Client: The target is a DUF1428 domain-containing protein from Alphaproteobacteria. The site is a largely helical surface with neighbouring loops.

Target sequence: MPFHDITIVPVRTERKAAYLAFSARIAEIYREHGALRVLDCWQSEEASDDADFHAADAMDDYAPASLPNMKRLAGADAAETVVVSVIEWPSREIRDRAVKTVATDPRIVATMSEEPVFDGGRVIAGGFEVALDLPGPGAESPDTGD

Starting minibinder, 82 residues: SWQFMINASPKKAFRFWVRMLQELKDEGDDLDRIATFAYAVYEFLMKHPAGVLPEDVQKFKDILAELGKESDRIAATLALLN

Predicted structure:
């Protein structure tokens, strides 16, 4: 059963390039330790509006700005962008072993002396089992003998 | 997003890695992997000498002393601490 680590963190918008460079280095380490996929999703500027997701008539039922959204959830201010990261693992068992081997990777140890590109204390994290996996029509993995 | 757990303070990070080192030793992990990790923890310690607890440094040395009997690389790391 595939397992996903998902994190949400605010990052200063001006630090986008520094964040992505850091994320790319960390993602390669996770992949070497058995992660199948690493996604780092930078919130779209256009998608920060409540009306982008909610139906217009549903918006009429609520006070302005009363609905939850990603910025409110993450505590992000106007100078920050919400980042959602996903690490896909083949199983919970593989993930649990990899967490330890990543934590003891010398390249990860070295990052603790670097200037942070985000505040780790503001990370919201959770682990998720895939409960439904329906690929779109015509989307077919060419050779997925996983 | 790993960084928030380890990078909260040098004291907490070093204590965590000393615990990980003990676990790798107890599980009989590959000594070359352990040696590479232990040297990285030593380098972290050198960058944060005032930020860690003396009892954690002593535990680090004790673990290295035991492993150093079976690894020249680990013994060399211990020698740098003395």
């Amino acid at each position: 059963m595939p397992f996903h680590d998902i994190t949400i963190v605010p990052v200063r918008t001006e630090r986008k390039a520094a964040y992505l460079a850091f994320s790319a280095r960390i993602a390669e380490i996770y992949r070497e330790h058995g992660a199948l996929r690493v996604l780092d999703c930078w919130q779209s500027e256009e998608a920060s509006d409540d009306a982008d997701f909610h139906a217009a008539d549903a918006m009429d039922d609520y006070a302005p700005a009363s609905l939850p959204n990603m910025k409110r959830l993450a505590g992000a201010d106007a100078a920050e962008t919400v980042v959602v990261s996903v690490i896909e693992w083949p199983s919970r068992e593989i993930r649990d072993r990899a967490v330890k081997t990543v934590a003891t990777d010398p390249r990860i140890v070295a990052t603790m002396s670097e200037e942070p590109v985000f505040d780790g204390g503001r990370v919201i994290a959770g682990g998720f089992e895939v409960a439904l996996d329906l690929p779109g029509p015509g989307a077919e993995s060419p050779d997925t003998g996983d | 997003s790993w960084q928030f757990m380890i990078n909260a303070s040098p004291k907490k990070a070093f204590r965590f890695w000393v615990r990980m080192l003990q676990e790798l030793k107890d599980e009989g992990d590959d000594l070359d992997r352990i040696a590479t990790f232990a040297y990285a923890v030593y380098e972290f310690l050198m960058k944060h000498p005032a930020g860690v607890l003396p009892e954690d440094v002593q535990k680090f040395k004790d673990i290295l002393a035991e492993l150093g009997k079976e690894s020249d690389r680990i013994a060399a790391t211990l020698a740098l601490l003395n």

Consultant: The binder meets it with an N-terminal loop and two helices. Every structure and outcome here is a computational prediction, not an assay result.

Client: Binder R33, in helix 2, grazes target T101 and T104. Does R33→N leave predicted binding better or worse than the start?

Consultant: Worse. N33 makes no steady contact, and the binder shifts position. Arginine's reach may help keep it seated.

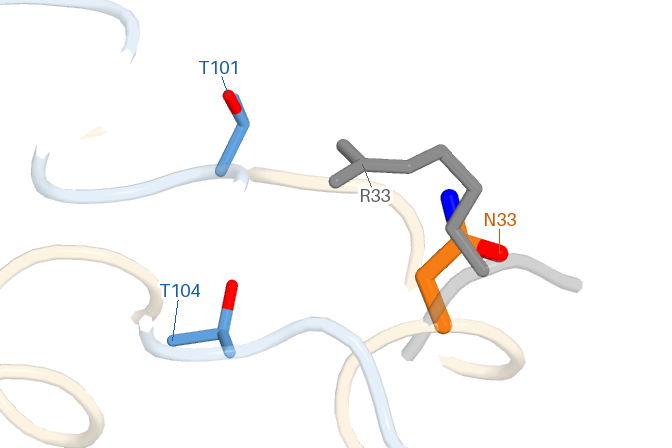
R33→N near target T101 and T104, with the old side chain gray, the new one orange and target residues blue. The close-ups each come from a single predicted structure, whose polar contacts are dashed; only those that persist from model to model count as bonds in the text.

Client: Binder F16, in helix 1, rests against target A103. Is F16→I a predicted improvement?

Consultant: No, a regression. I16 loses the contact, although binder F4 and M20 now reach A103. The shorter, branched side chain probably cannot stand in for the ring.

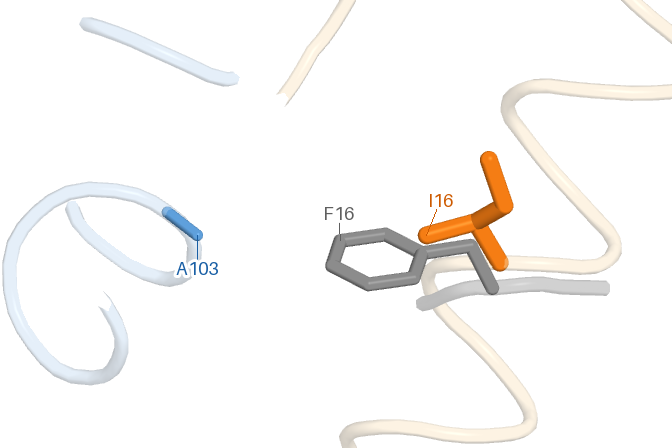
F16→I near target A103.

Client: Binder L24, in helix 1, sits against target T104. Does L24→W lose predicted affinity?

Consultant: Yes, a great deal. The binder can no longer be placed reliably, so there are no contacts to interpret. Tryptophan may simply be too bulky here.

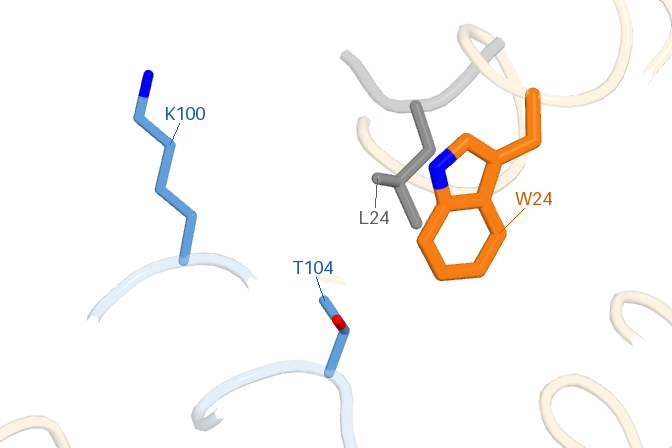
L24→W near target K100 and T104.

Client: Binder V41, in helix 2, just brushes target V109. Is modelled binding better or worse with V41→Y?

Consultant: Far worse, again without a dependable binding arrangement. A large ring could crowd the interface or disturb the binder's own packing.

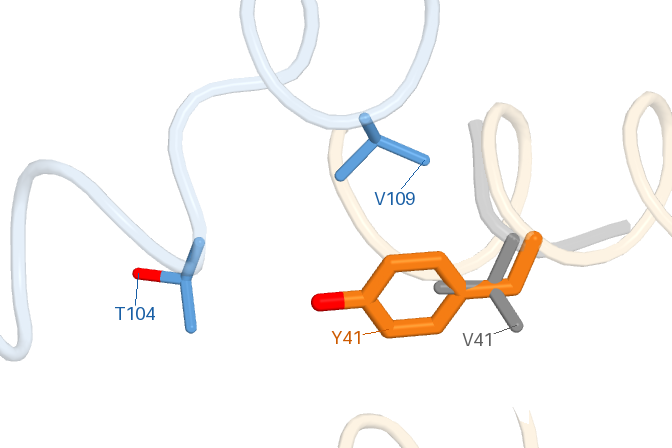
V41→Y, laid onto the earlier design's pose, near target T104 and V109.

Client: Binder W17, in helix 1, touches target V109 and M112 and hydrogen-bonds to the A103 backbone. Does W17→F improve computed binding?

Consultant: Yes, and it becomes the current lead. F17 keeps both nonpolar contacts without the hydrogen bond, and binder W2 gains contact with target M112. The smaller ring may let its neighbours settle closer.

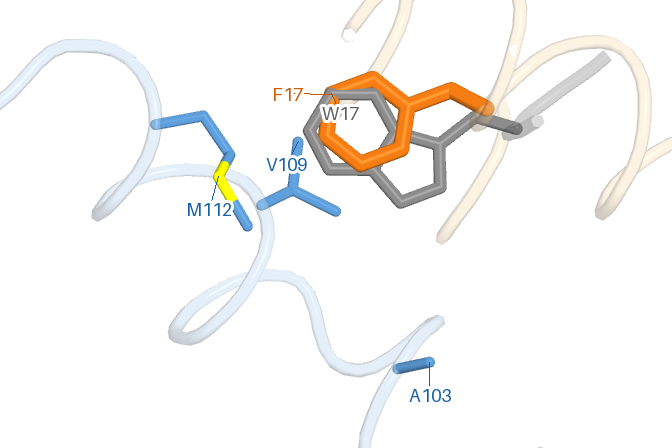
W17→F near target A103, V109 and M112.

Client: Binder A13, in helix 1, has no steady target contact. Does adding A13→K cost predicted affinity?

Consultant: No, it gains affinity in the model and is carried forward. K13 lies against target M112 and hydrogen-bonds to its backbone. Binder M5 loses M112, while binder I6 picks up target P116. Lysine likely spans a gap that alanine cannot, offering both a nonpolar stem and a hydrogen-bond donor.

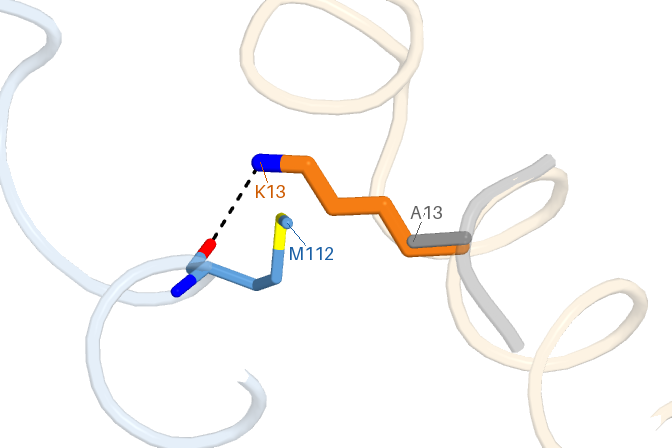
A13→K near target M112.

Client: Binder F4, in the loop, now only skims target G120. Is F4→Y expected to bind better or worse than the current lead?

Consultant: Neither; they look about equal, so F4 stays. Y4 rests on target V123, but that contact and the hydroxyl apparently add little.

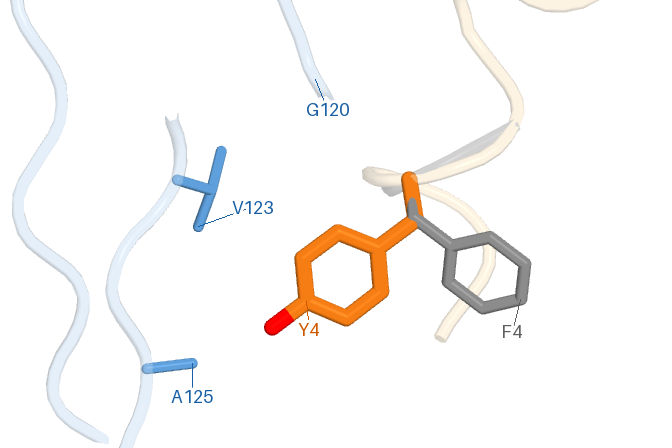
F4→Y near target G120, V123 and A125.

Client: Binder W2, in the loop, nestles among target F22, I26, A103, I108 and M112 and hydrogen-bonds to Y30. Does W2→F improve predicted binding?

Consultant: No, it is neither better nor worse, and W2 stays. F2 touches target I26, Y30, V102, I108 and M112, while binder F16 meets target A103. Aromatic packing seems sufficient in this greasy pocket without the hydrogen bond.

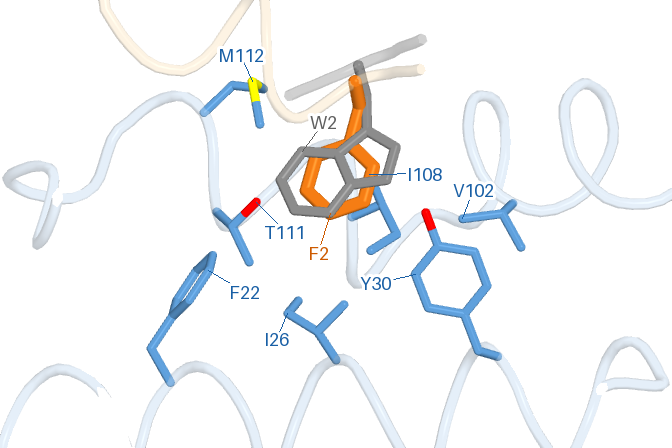
W2→F among target F22, I26, Y30, V102, I108 and M112.

Client: Binder N7, in the loop, touches target P116 and D119 and hydrogen-bonds to the G120 backbone. Does N7→G lose modelled affinity?

Consultant: No, it gains, and joins the current lead. G7 hardly reaches target P116, but binder I6 now forms a backbone-to-backbone hydrogen bond with target G120. Glycine's flexibility probably lets the two main chains pair.

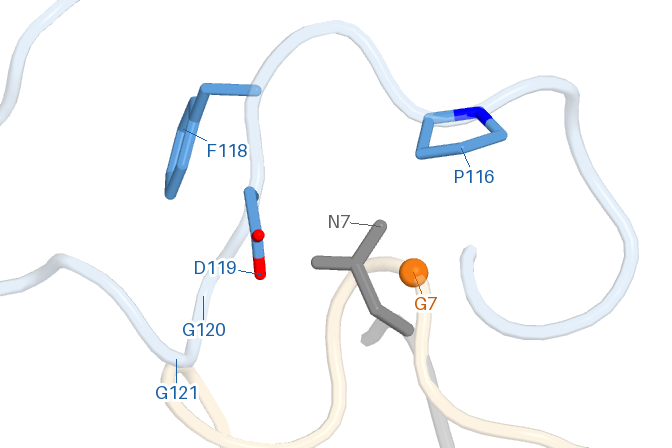
N7→G near target P116, D119 and G120.

Client: From that glancing contact with target P116, does binder G7→D make predicted binding better or worse?

Consultant: Worse, so G7 stays. D7 restores the asparagine's contacts, and binder Q3 and M20 reach target F118 and K100, respectively. However, the backbone bond from binder I6 disappears, and D7 puts a negative charge beside target D119. Both plausibly contribute.

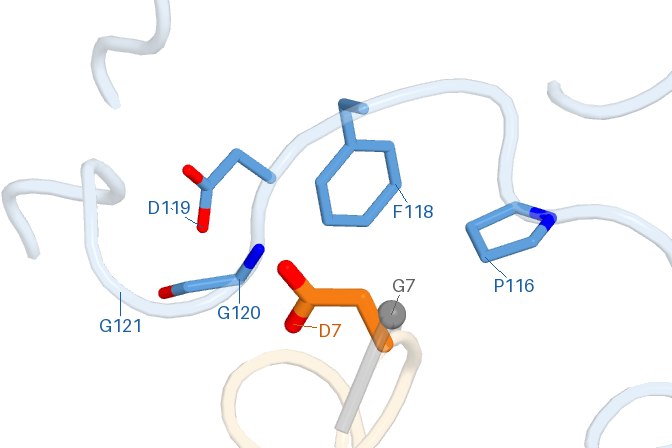
G7→D near target P116, D119 and G120.

Client: Binder W2 still fills its pocket and bonds to target Y30. With G7 in place, is W2→F a predicted improvement?

Consultant: No, it is level again, and W2 remains. F2 makes the same contacts as before plus target A103, which binder F16 also touches. The pocket appears to accept either ring.

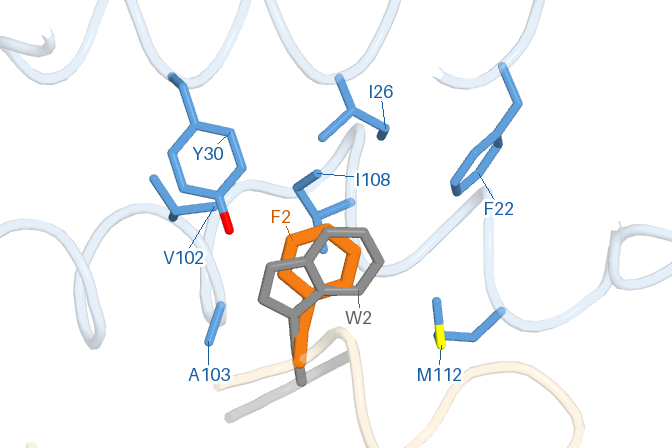
W2→F among target I26, Y30, V102, A103, I108 and M112.

Client: Binder E27, in helix 1, forms a salt bridge with target K100. Does E27→S lose computed affinity?

Consultant: No, it is preserved, though the substitution is not kept. S27 has no steady contact. Surface salt bridges often contribute little because water competes for both charges, which may apply here.

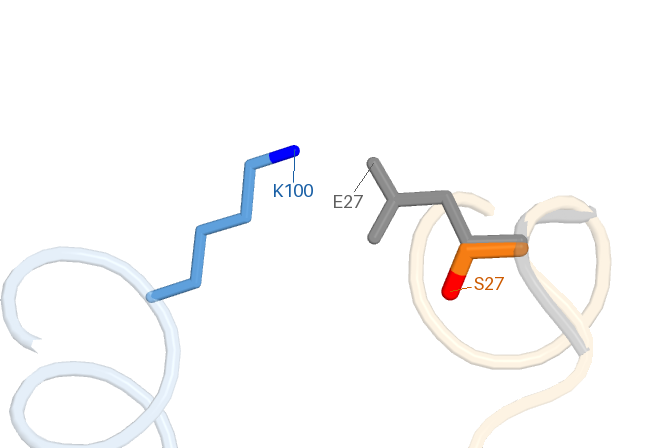
E27→S near target K100.

Client: In the current lead, binder F4 leans on target V123. Is F4→R predicted to bind better or worse?

Consultant: Neither, so F4 remains. R4 still touches target V123 and hydrogen-bonds to the G120 and V123 backbones. Those bonds may only repay the cost of stripping water from arginine.

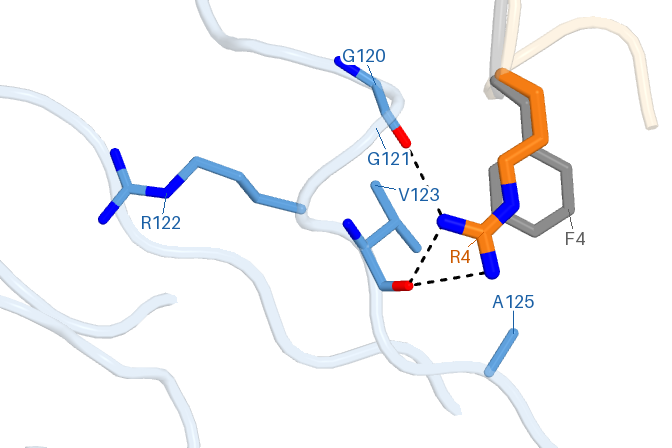
F4→R near target G120 and V123.

Client: Binder K47, in helix 2, scarcely reaches target S113. Does K47→N improve modelled binding?

Consultant: No, it is about unchanged, and K47 stays. N47 hydrogen-bonds to target S113, while binder H48 gives up its own bond and merely touches that serine. It looks like an even trade.

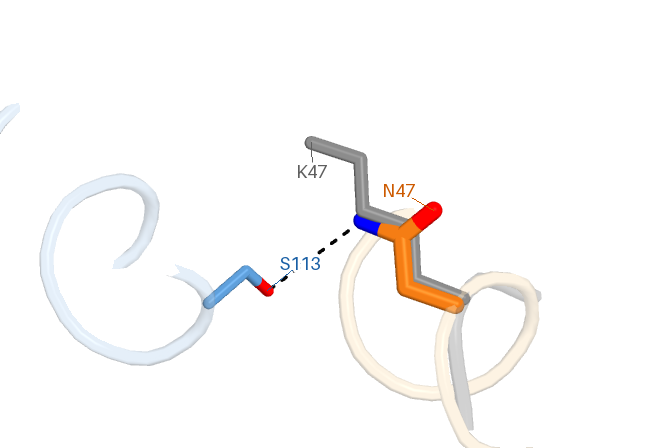
K47→N near target S113.

Client: Binder M20, in helix 1, lies against target T104. Does M20→N lose predicted affinity?

Consultant: No, it holds, and the current lead is unchanged. N20 keeps the contact, perhaps because threonine, with both a methyl and a hydroxyl, suits either neighbour.

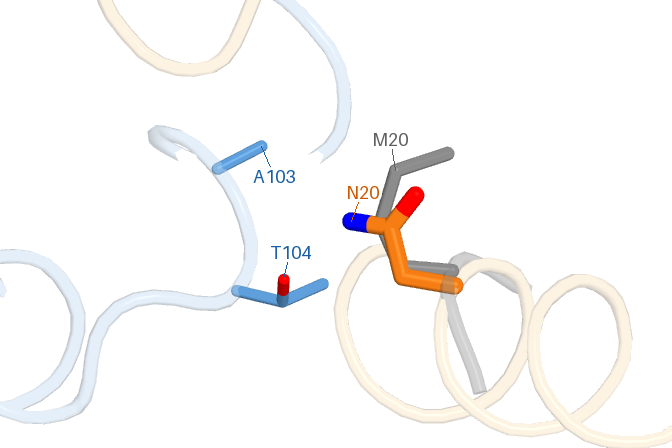
M20→N near target A103 and T104.

Client: Binder I6, in the loop, touches target F22, P116 and F118, besides its backbone bond to G120. Is computed binding better or worse with I6→M?

Consultant: About equal, so I6 stays. M6 keeps all of that and adds target M112, while binder Q3 loses a hydrogen bond to target Y30. The gain and loss may cancel.

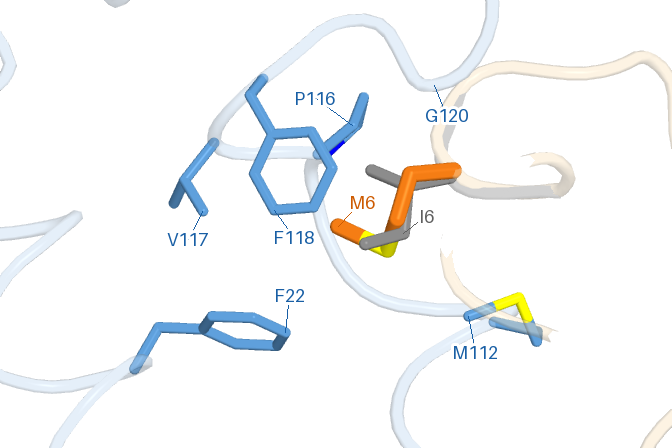
I6→M near target F22, M112, P116, F118 and G120.

Client: Which variant ranks best overall?

Consultant: N7→G/A13→K/W17→F. It is predicted to bind far better than the start, with a confidently modelled interface.

Its sequence: SWQFMIGASPKKKFRFFVRMLQELKDEGDDLDRIATFAYAVYEFLMKHPAGVLPEDVQKFKDILAELGKESDRIAATLALLN

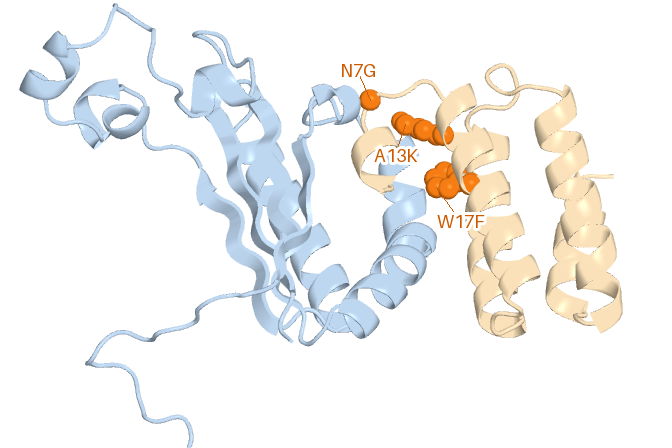
The whole complex, with the target pale blue, the binder pale orange and N7→G/A13→K/W17→F as orange spheres.

Client: What does this target want from a binder?

Consultant: The predictions favor a nonpolar core over target P106, V109 and M112, supplied by binder F17, F37, A40 and F44, with phenylalanine preferred to tryptophan at 17. Beside it, they favor lysine at binder 13 to reach the target's M112 backbone.

In the binder's loop, they favor an aromatic ring at 2 for the pocket around target I26 and I108, isoleucine or methionine at 6 against target F22, P116 and F118, and glycine at 7, which seems to permit backbone pairing with target G120. Binder positions 4, 20, 27 and 47 tolerate the substitutions tried, and a new hydrogen bond alone does not guarantee a gain.

They also favor keeping binder F16 and R33 over the shorter replacements tried. Avoid a negative charge at binder 7, next to target D119, and above all avoid bulky aromatics at binder 24 and 41.